# Editing a nanobody against immunity protein 22

The target is immunity protein 22 of an Actinomycetes polymorphic toxin system: MGTMVSVRGWLQCDDGQLAQIKEIVEADDPEHTYSGGWAFPARQYNAVRWAFYGGDIRAVSLDWFEERLRQIAQLPASCQDDEYDERPRGLFLVSHDVEGMSEWRVHNGGLAIGLPDGDYHYLDA

The starting binder is a nanobody, numbered sequentially rather than by antibody convention: QWQLVESGGGLVQAGGSLRLSCTASGFTFSDNAMGWYRQTAGNEREWVAFILISGYIVYADSVKGRFTISRDNAKNTVYLQMNSLKPEDTAVYYCAADRPGSNKYSWGQGTPVTVSS

In silico complex, binder last:
């Protein structure tokens, strides 16, 4: 089993969500084998926060990464707004050495995995 | 049809406790993250506590250490145990269900909580 998966992507969130994201991504990774691929930019001028990932993950460990993202997707919106989903949003491109690329979307409280289709308007919500 | 019914609100003195309940019907309860929001007059609803499908629990900083969320999937019920209540906890408390793949929460009717000094 040497199959590798390259993962790169980002999450958009707020301060409270970012704090929870930092806790979630460390879970069940006691040697920090894969959680070290997360990067958290310094505070910017506004209230939007970002988390970026870049790394190679052995295919047998991809379920760990998927579960982290599913939990992150379910983090509550800090304030309710009928017109906007303020839960975390994000996009990850996941390149499997054998199976090719898939697109992992964090949106609407969930994780949607599919083939790249070029429609990114869900990020404008 | 999805229904969420809150109960347990009322009037309580500062330092007191209340336990809110929210009973759900019309959907598979265990497939949803559940939580509580609250709203004061003239303000947007603000997040209080959430319990995710995995069992991971998050609290707003203002209630951490005083409030405890739990769920009983057999009874389709989520609870909010509120201890050491303060006048600033006065609000209408709403139960929320977060359905993966939906851009909106499902909401209950709200249960008023008043904390007197």
């Amino acid at each position: 089993m040497g199959t590798m998966v390259s993962v790169r992507g980002w999450l958009q969130c707020d301060d409270g969500q970012l704090a929870q994201i930092k806790e979630i991504v460390e879970a069940d990774d006691p040697e920090h084998t894969y959680s070290g691929g997360w990067a958290f930019p310094a505070r910017q001028y506004n209230a939007v926060r970002w988390a970026f990932y870049g790394g190679d993950i052995r295919a047998v460990s991809l379920d760990w990464f998927e579960e982290r993202l599913r939990q992150i997707a379910q983090l509550p919106a800090s304030c309710q707004d009928d017109e906007y989903d303020e839960r975390p949003r994000g996009l990850f491109l996941v390149s499997h050495d054998v199976e090719g690329m898939s697109e992992w979307r964090v949106h609407n409280g969930g994780l949607a995995i599919g083939l790249p289709d070029g429609d990114y308007h869900y990020l404008d919500a | 049809q999805w229904q969420l019914v809150e109960s347990g609100g009322g009037l309580v003195q500062a330092g007191g406790s209340l336990r809110l309940s929210c009973t759900a019907s019309g959907f598979t309860f265990s497939d949803n993250a559940m939580g509580w929001y609250r709203q004061t007059a003239g303000n947007e609803r603000e997040w209080v506590a959430f319990i995710l499908i995995s069992g991971y629990i998050v609290y707003a900083d203002s209630v951490k250490g005083r409030f405890t969320i739990s769920r009983d999937n057999a009874k389709n019920t989520v609870y909010l145990q509120m201890n050491s209540l303060k006048p600033e906890d006065t609000a209408v408390y709403y139960c929320a269900a977060d359905r993966p793949g939906s851009n909106k929460y499902s909401w209950g009717q709200g249960t008023p909580v008043t904390v007197s000094s």

The target's site includes helical residues Q20, E23, I24, Q71 and Q74, a loop from L75 to R87, and N108 to L111. All structures and outcomes here are computed, not measured in an assay.

## Design 1

Q: Does F to L at position 50, where the binder's CDR2 rests against target P76, damage the interface?

A: Yes, predicted binding suffers greatly. No reliable pose emerges, but proline may need a flat aromatic partner.

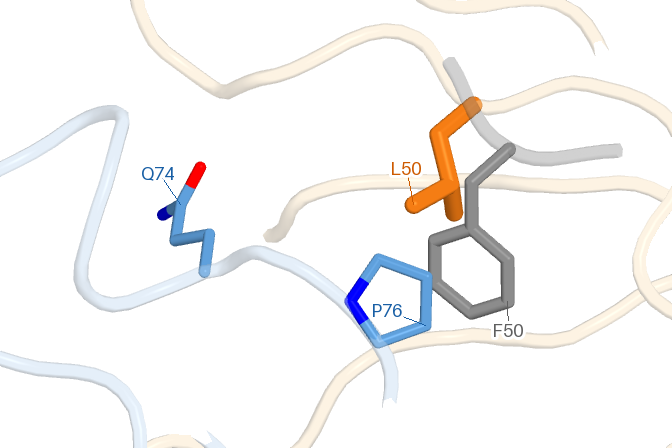
F to L at position 50, old side chain gray and new orange, with target Q74 and P76 in blue. Only one of the repeated predictions is pictured each time, with dashes for its possible hydrogen bonds; a bond that most other predictions lack is treated as absent in the text.

## Design 2

Q: Binder L52 touches target Q71 and Q74, Y56 hydrogen-bonds to target Q20 and E23, and S102's backbone bonds to target R87. How do L to N at 52, Y to F at 56 and S to R at 102 fare?

A: They are predicted to fall far below the start. Without a dependable pose, the cause stays open.

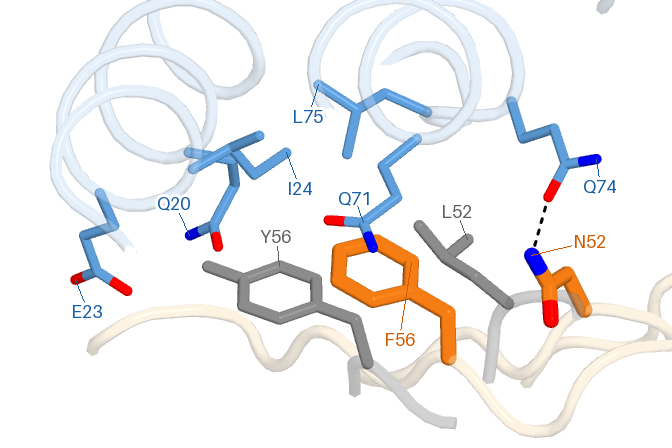
The edits at 52 and 56, with target Q20, E23, Q71 and Q74.

## Design 3

Q: In the binder's CDR3, D98 forms a salt bridge with target R87, while N103 grazes the site. Do D to L at 98 and N to K at 103 improve binding?

A: No, predicted binding worsens. L98 meets target P76 and K103 meets target N108, perhaps too little to replace the bridge here.

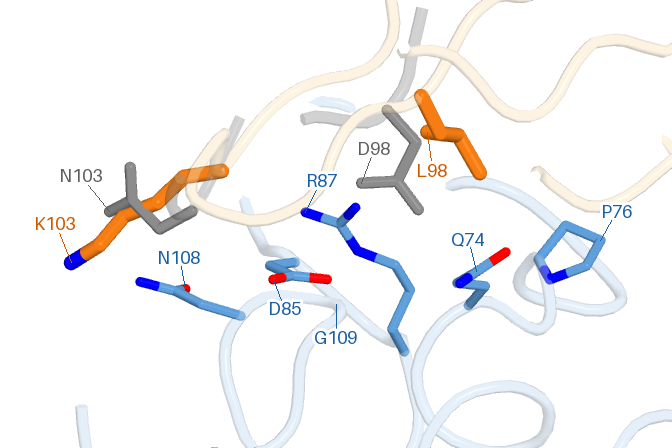
The edits at 98 and 103, with target P76, R87 and N108.

## Design 4

Q: Is D to L at 98 harmful alongside G to N at 101, whose backbone bonds to target N108?

A: Yes, modelled binding suffers. N101 keeps that bond and L98 touches target P76 and R87, so the missing bridge is again suspect.

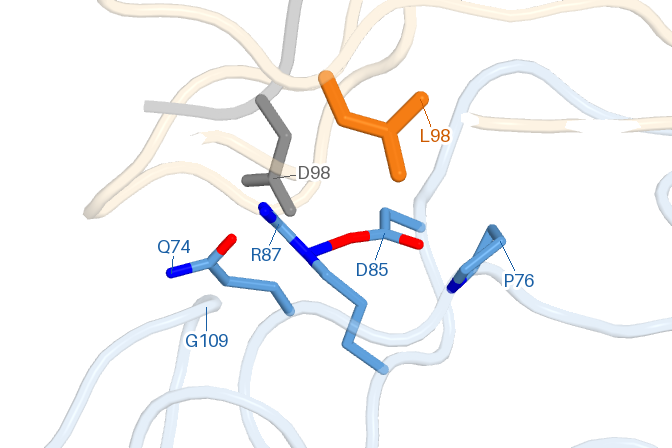
D to L at 98, with target P76 and R87.

## Design 5

Q: How does D to L at 98 alone compare with the start?

A: It is predicted to underperform. The pose is uncertain, but this isolates a cost of replacing the bridging aspartate in the starting sequence.

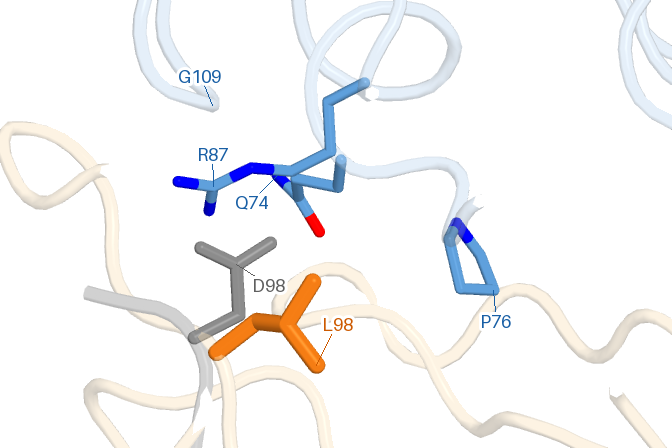
D to L at 98, with target Q74, P76 and R87.

## Design 6

Q: Does L to I at position 52, against target Q71 and Q74, tighten binding?

A: No, predicted binding weakens, with no trustworthy pose. Branching nearer the backbone may spoil the fit despite similar hydrophobicity.

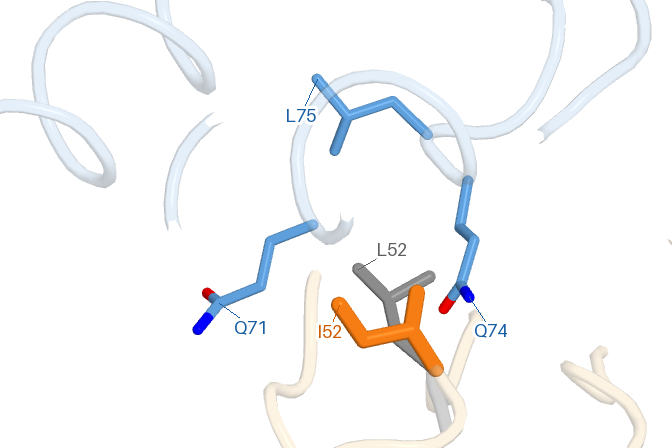
L to I at 52, with target Q71 and Q74.

## Design 7

Q: Does S to D at position 54, a CDR2 contact with target Q71, hurt?

A: No, predicted binding benefits, making this the best design so far. D54 hydrogen-bonds to Q71, plausibly because its carboxylate reaches the amide better than serine does. Binder Y37 and E44 also gain contacts with target P76 and C79, respectively.

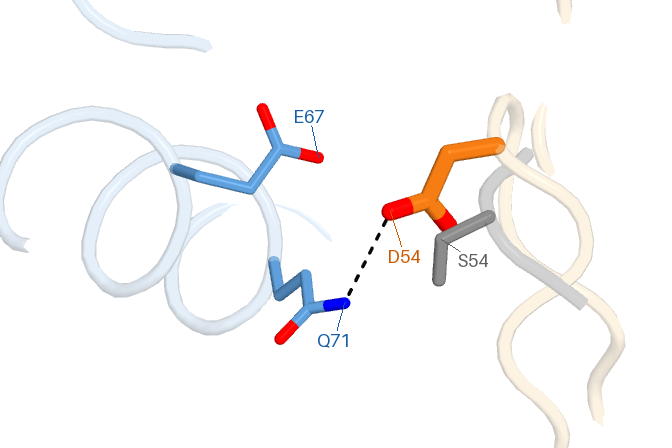
S to D at 54, with target E67 and Q71.

## Design 8

Q: Binder F29, in CDR1, makes no lasting contact, while V58 touches target Q20, L75 and P76. How does adding F to V at 29 and V to I at 58 fare?

A: The pair is predicted to outperform design 7 and carries forward. I58 touches target Q20 and P76, and V29 stays clear. Isoleucine may fill the space better, though position 29 could act indirectly.

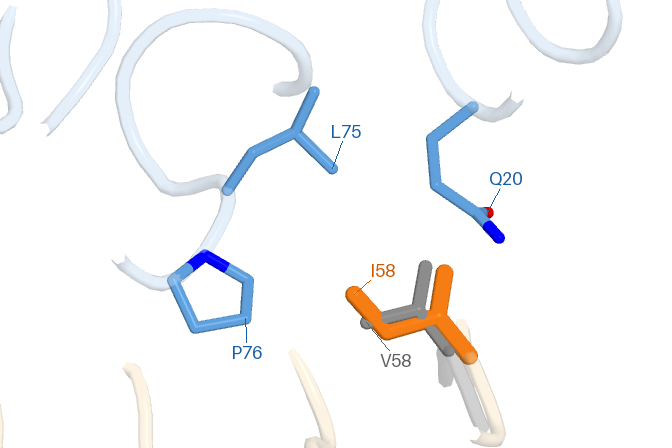
V to I at 58, with target Q20, L75 and P76.

## Design 9

Q: Binder D98, G101 and N103 now contact target R87, N108 and D85, respectively. Do D to L at 98, G to N at 101 and N to D at 103 help?

A: Yes, predicted binding improves, and this becomes the best design so far. L98 lies against target P76 and R87, N101 keeps its backbone bond, and D103 only skims the surface. Binder R99, S102 and Y105 gain hydrogen bonds to target R87, N108 and D85, respectively.

A resettled CDR3 may outweigh the lost bridge. Both D103 and the inherited edits distinguish this from design 4, so no single edit earns the credit.

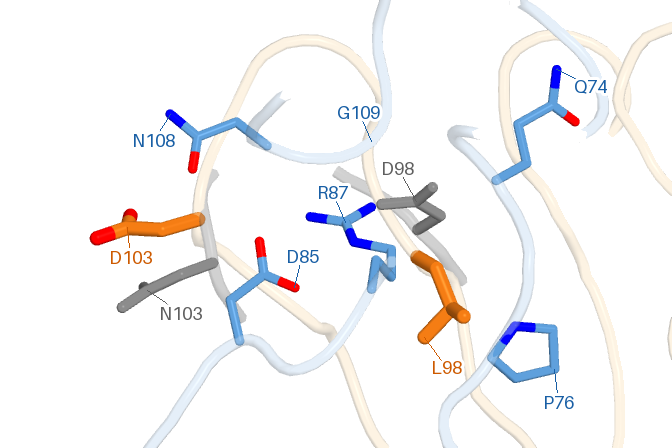
The edits at 98 and 103, with target P76, D85 and R87.

## Design 10

Q: Does Y to F at position 105, removing a hydrogen bond to target D85, do damage?

A: No, predicted binding holds, though the edit is not kept. F105 still covers target Q80, D85 and R87, suggesting the hydroxyl is dispensable.

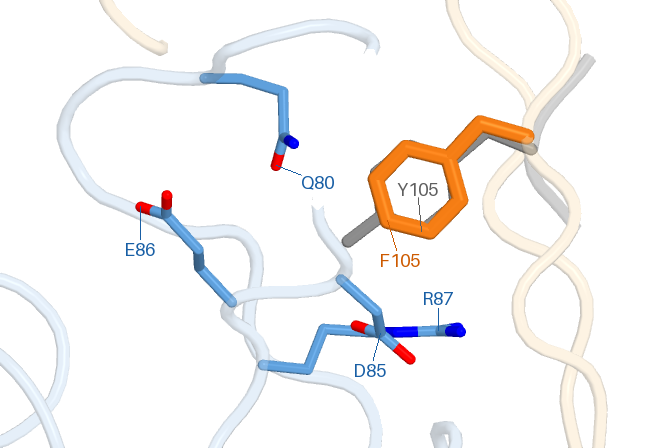
Y to F at 105, with target Q80, D85 and R87.

## Design 11

Q: How does L to P at position 52, beside target Q71 and Q74, compare with design 9?

A: It is predicted to do far worse, with no convincing pose. Proline may both remove packing and distort CDR2.

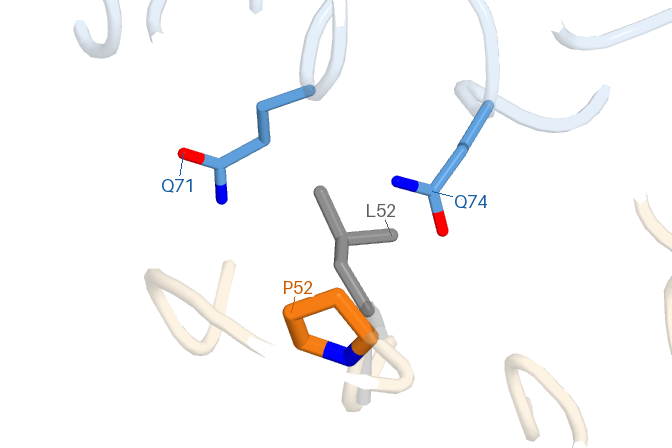
L to P at 52, with target Q71 and Q74.

## Design 12

Q: Does I to M at position 58, against target Q20 and P76, strengthen binding?

A: No, modelled binding worsens. M58 keeps both partners and adds target L75, so contacts do not explain the decline. Methionine's flexibility may carry a cost.

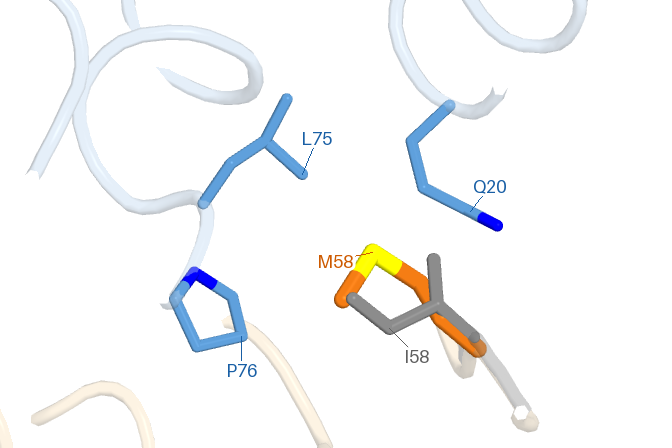
I to M at 58, with target Q20, L75 and P76.

## Design 13

Q: Binder N101 bonds to target N108, and Y105 covers target Q80, D85 and R87. Do N to F at 101 and Y to T at 105 hurt?

A: No, predicted binding holds, and design 9 stays. F101 keeps the backbone bond and reaches target G110 and L111, while T105 merely brushes target Q80. Gain and loss may cancel.

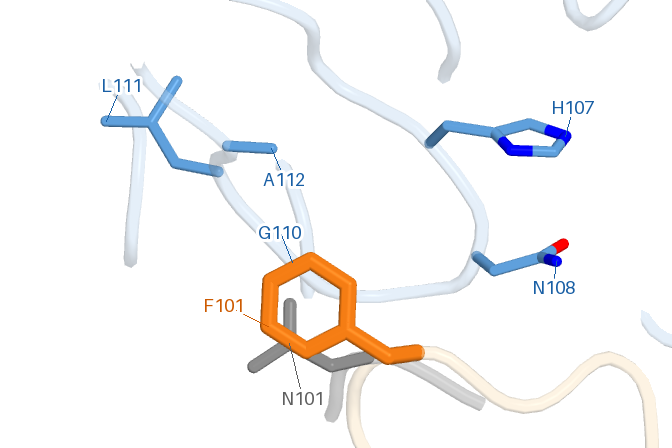
N to F at 101, with target N108, G110 and L111.

## Design 14

Q: How does R to Q at position 99, whose backbone bonds to target R87, fare?

A: It is predicted to roughly match design 9 and is not kept. The bond survives, presumably because it needs no particular side chain.

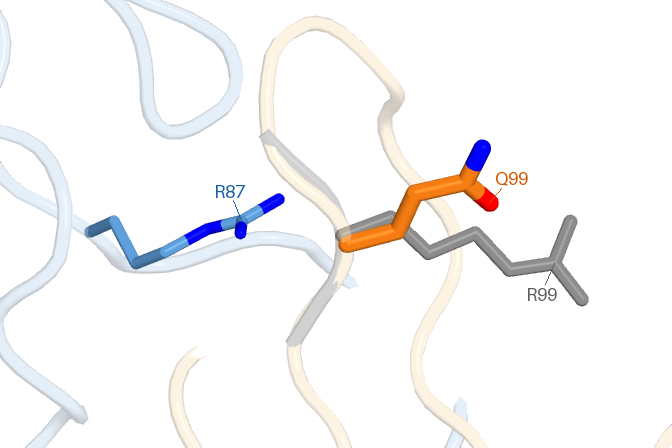
R to Q at 99, with target R87.

## Design 15

Q: Do L to S at 52, against target Q71 and Q74, and I to V at 58, against target Q20 and P76, improve binding?

A: No, predicted binding drops sharply. S52 scarcely reaches Q74, V58 leaves P76, and binder D54 loses its bond to Q71. The smaller side chains probably leave gaps.

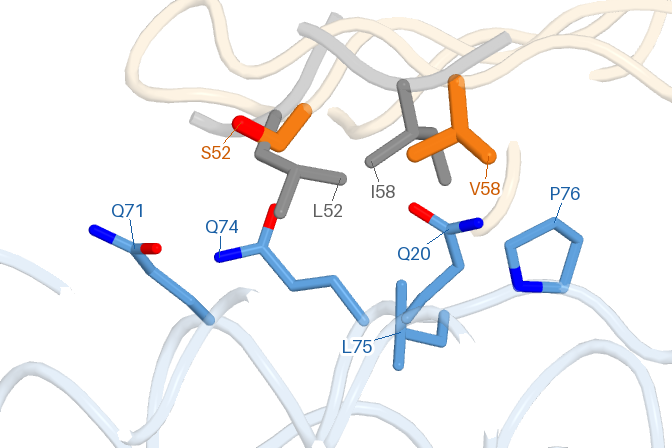
The edits at 52 and 58, with target Q20, Q71, Q74 and P76.

## Design 16

Q: Binder L52 meets target Q71 and Q74, L98 meets target P76 and R87, and P100 grazes the site. Are L to H at 52, L to E at 98 and P to M at 100 damaging?

A: Yes, predicted binding suffers badly, leaving no reliable pose. Losing L52 is a plausible cause, but is not isolated.

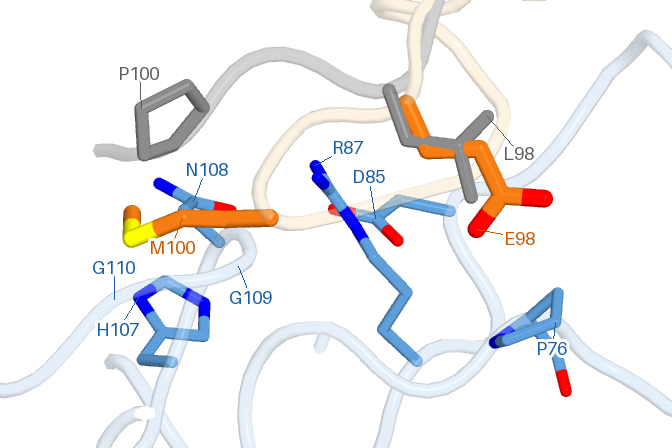
The edits at 98 and 100, overlaid on the earlier design's pose, with target P76, R87 and N108.

## Design 17

Q: Binder I53 touches target Q74, Y56 touches target I24 and Q71, and N101 bonds to target N108. How do I to N at 53, Y to W at 56 and N to R at 101 fare?

A: They are predicted to fall far below design 9. N53 trades packing for another hydrogen bond to Q74, W56 adds target A27, and R101 keeps its bond. Binder Y105 leaves target D85 and R87, but these shifts reveal no clear culprit.

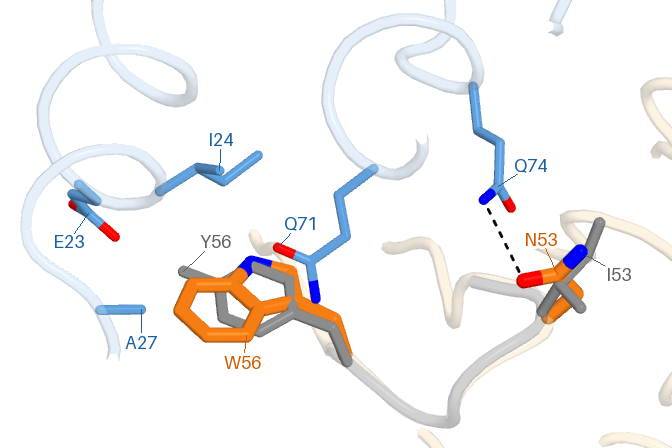
The edits at 53 and 56, with target I24, A27, Q71 and Q74.

## Design 18

Q: Does I to Q at position 58, over target Q20 and P76, help?

A: No, predicted binding worsens. Q58 hydrogen-bonds to target E23 but leaves P76, as does binder Y37. The polar gain apparently cannot replace snug nonpolar packing.

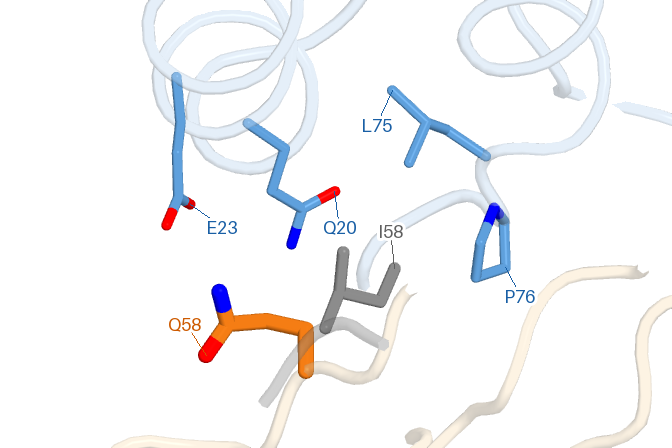
I to Q at 58, with target Q20, E23 and P76.

## What this target wants

The overall best is design 9: QWQLVESGGGLVQAGGSLRLSCTASGFTVSDNAMGWYRQTAGNEREWVAFILIDGYIIYADSVKGRFTISRDNAKNTVYLQMNSLKPEDTAVYYCAALRPNSDKYSWGQGTPVTVSS

It carries V29, D54, I58, L98, N101 and D103, and is predicted to bind far better than the start, with a confidently modelled interface.

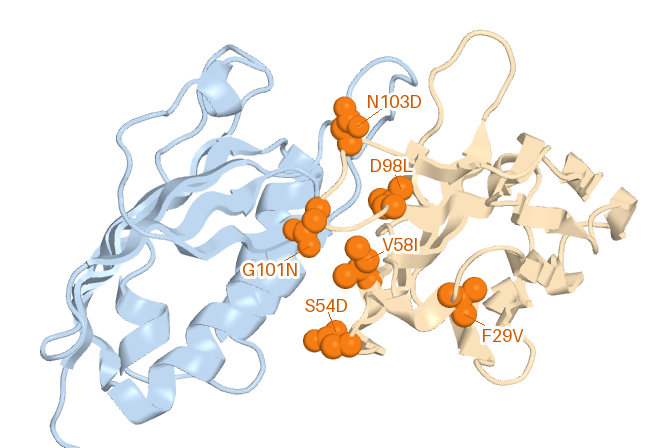
The final complex, target pale blue and binder pale orange, with side chains changed from the start as orange spheres.

The predictions favor surrounding target P76 with aromatic and nonpolar binder residues: Y37, W47, F50, I58 and L98. The binder's framework also grips that loop through backbone bonds from R45 and W47. Against target Q71 and Q74, they favor leucine at 52 and a hydrogen-bond acceptor, aspartate, at 54, with binder I53 and Y56 packing nearby.

CDR3 holds target R87 and N108 largely through its backbone, and binder positions 99, 101 and 105 tolerate some variation. L98 is favored only with its accompanying edits; in the starting sequence, aspartate does better.

The predictions argue against replacing L52, swapping F50's ring for leucine, or putting long, flexible side chains at 58, even when they add a contact.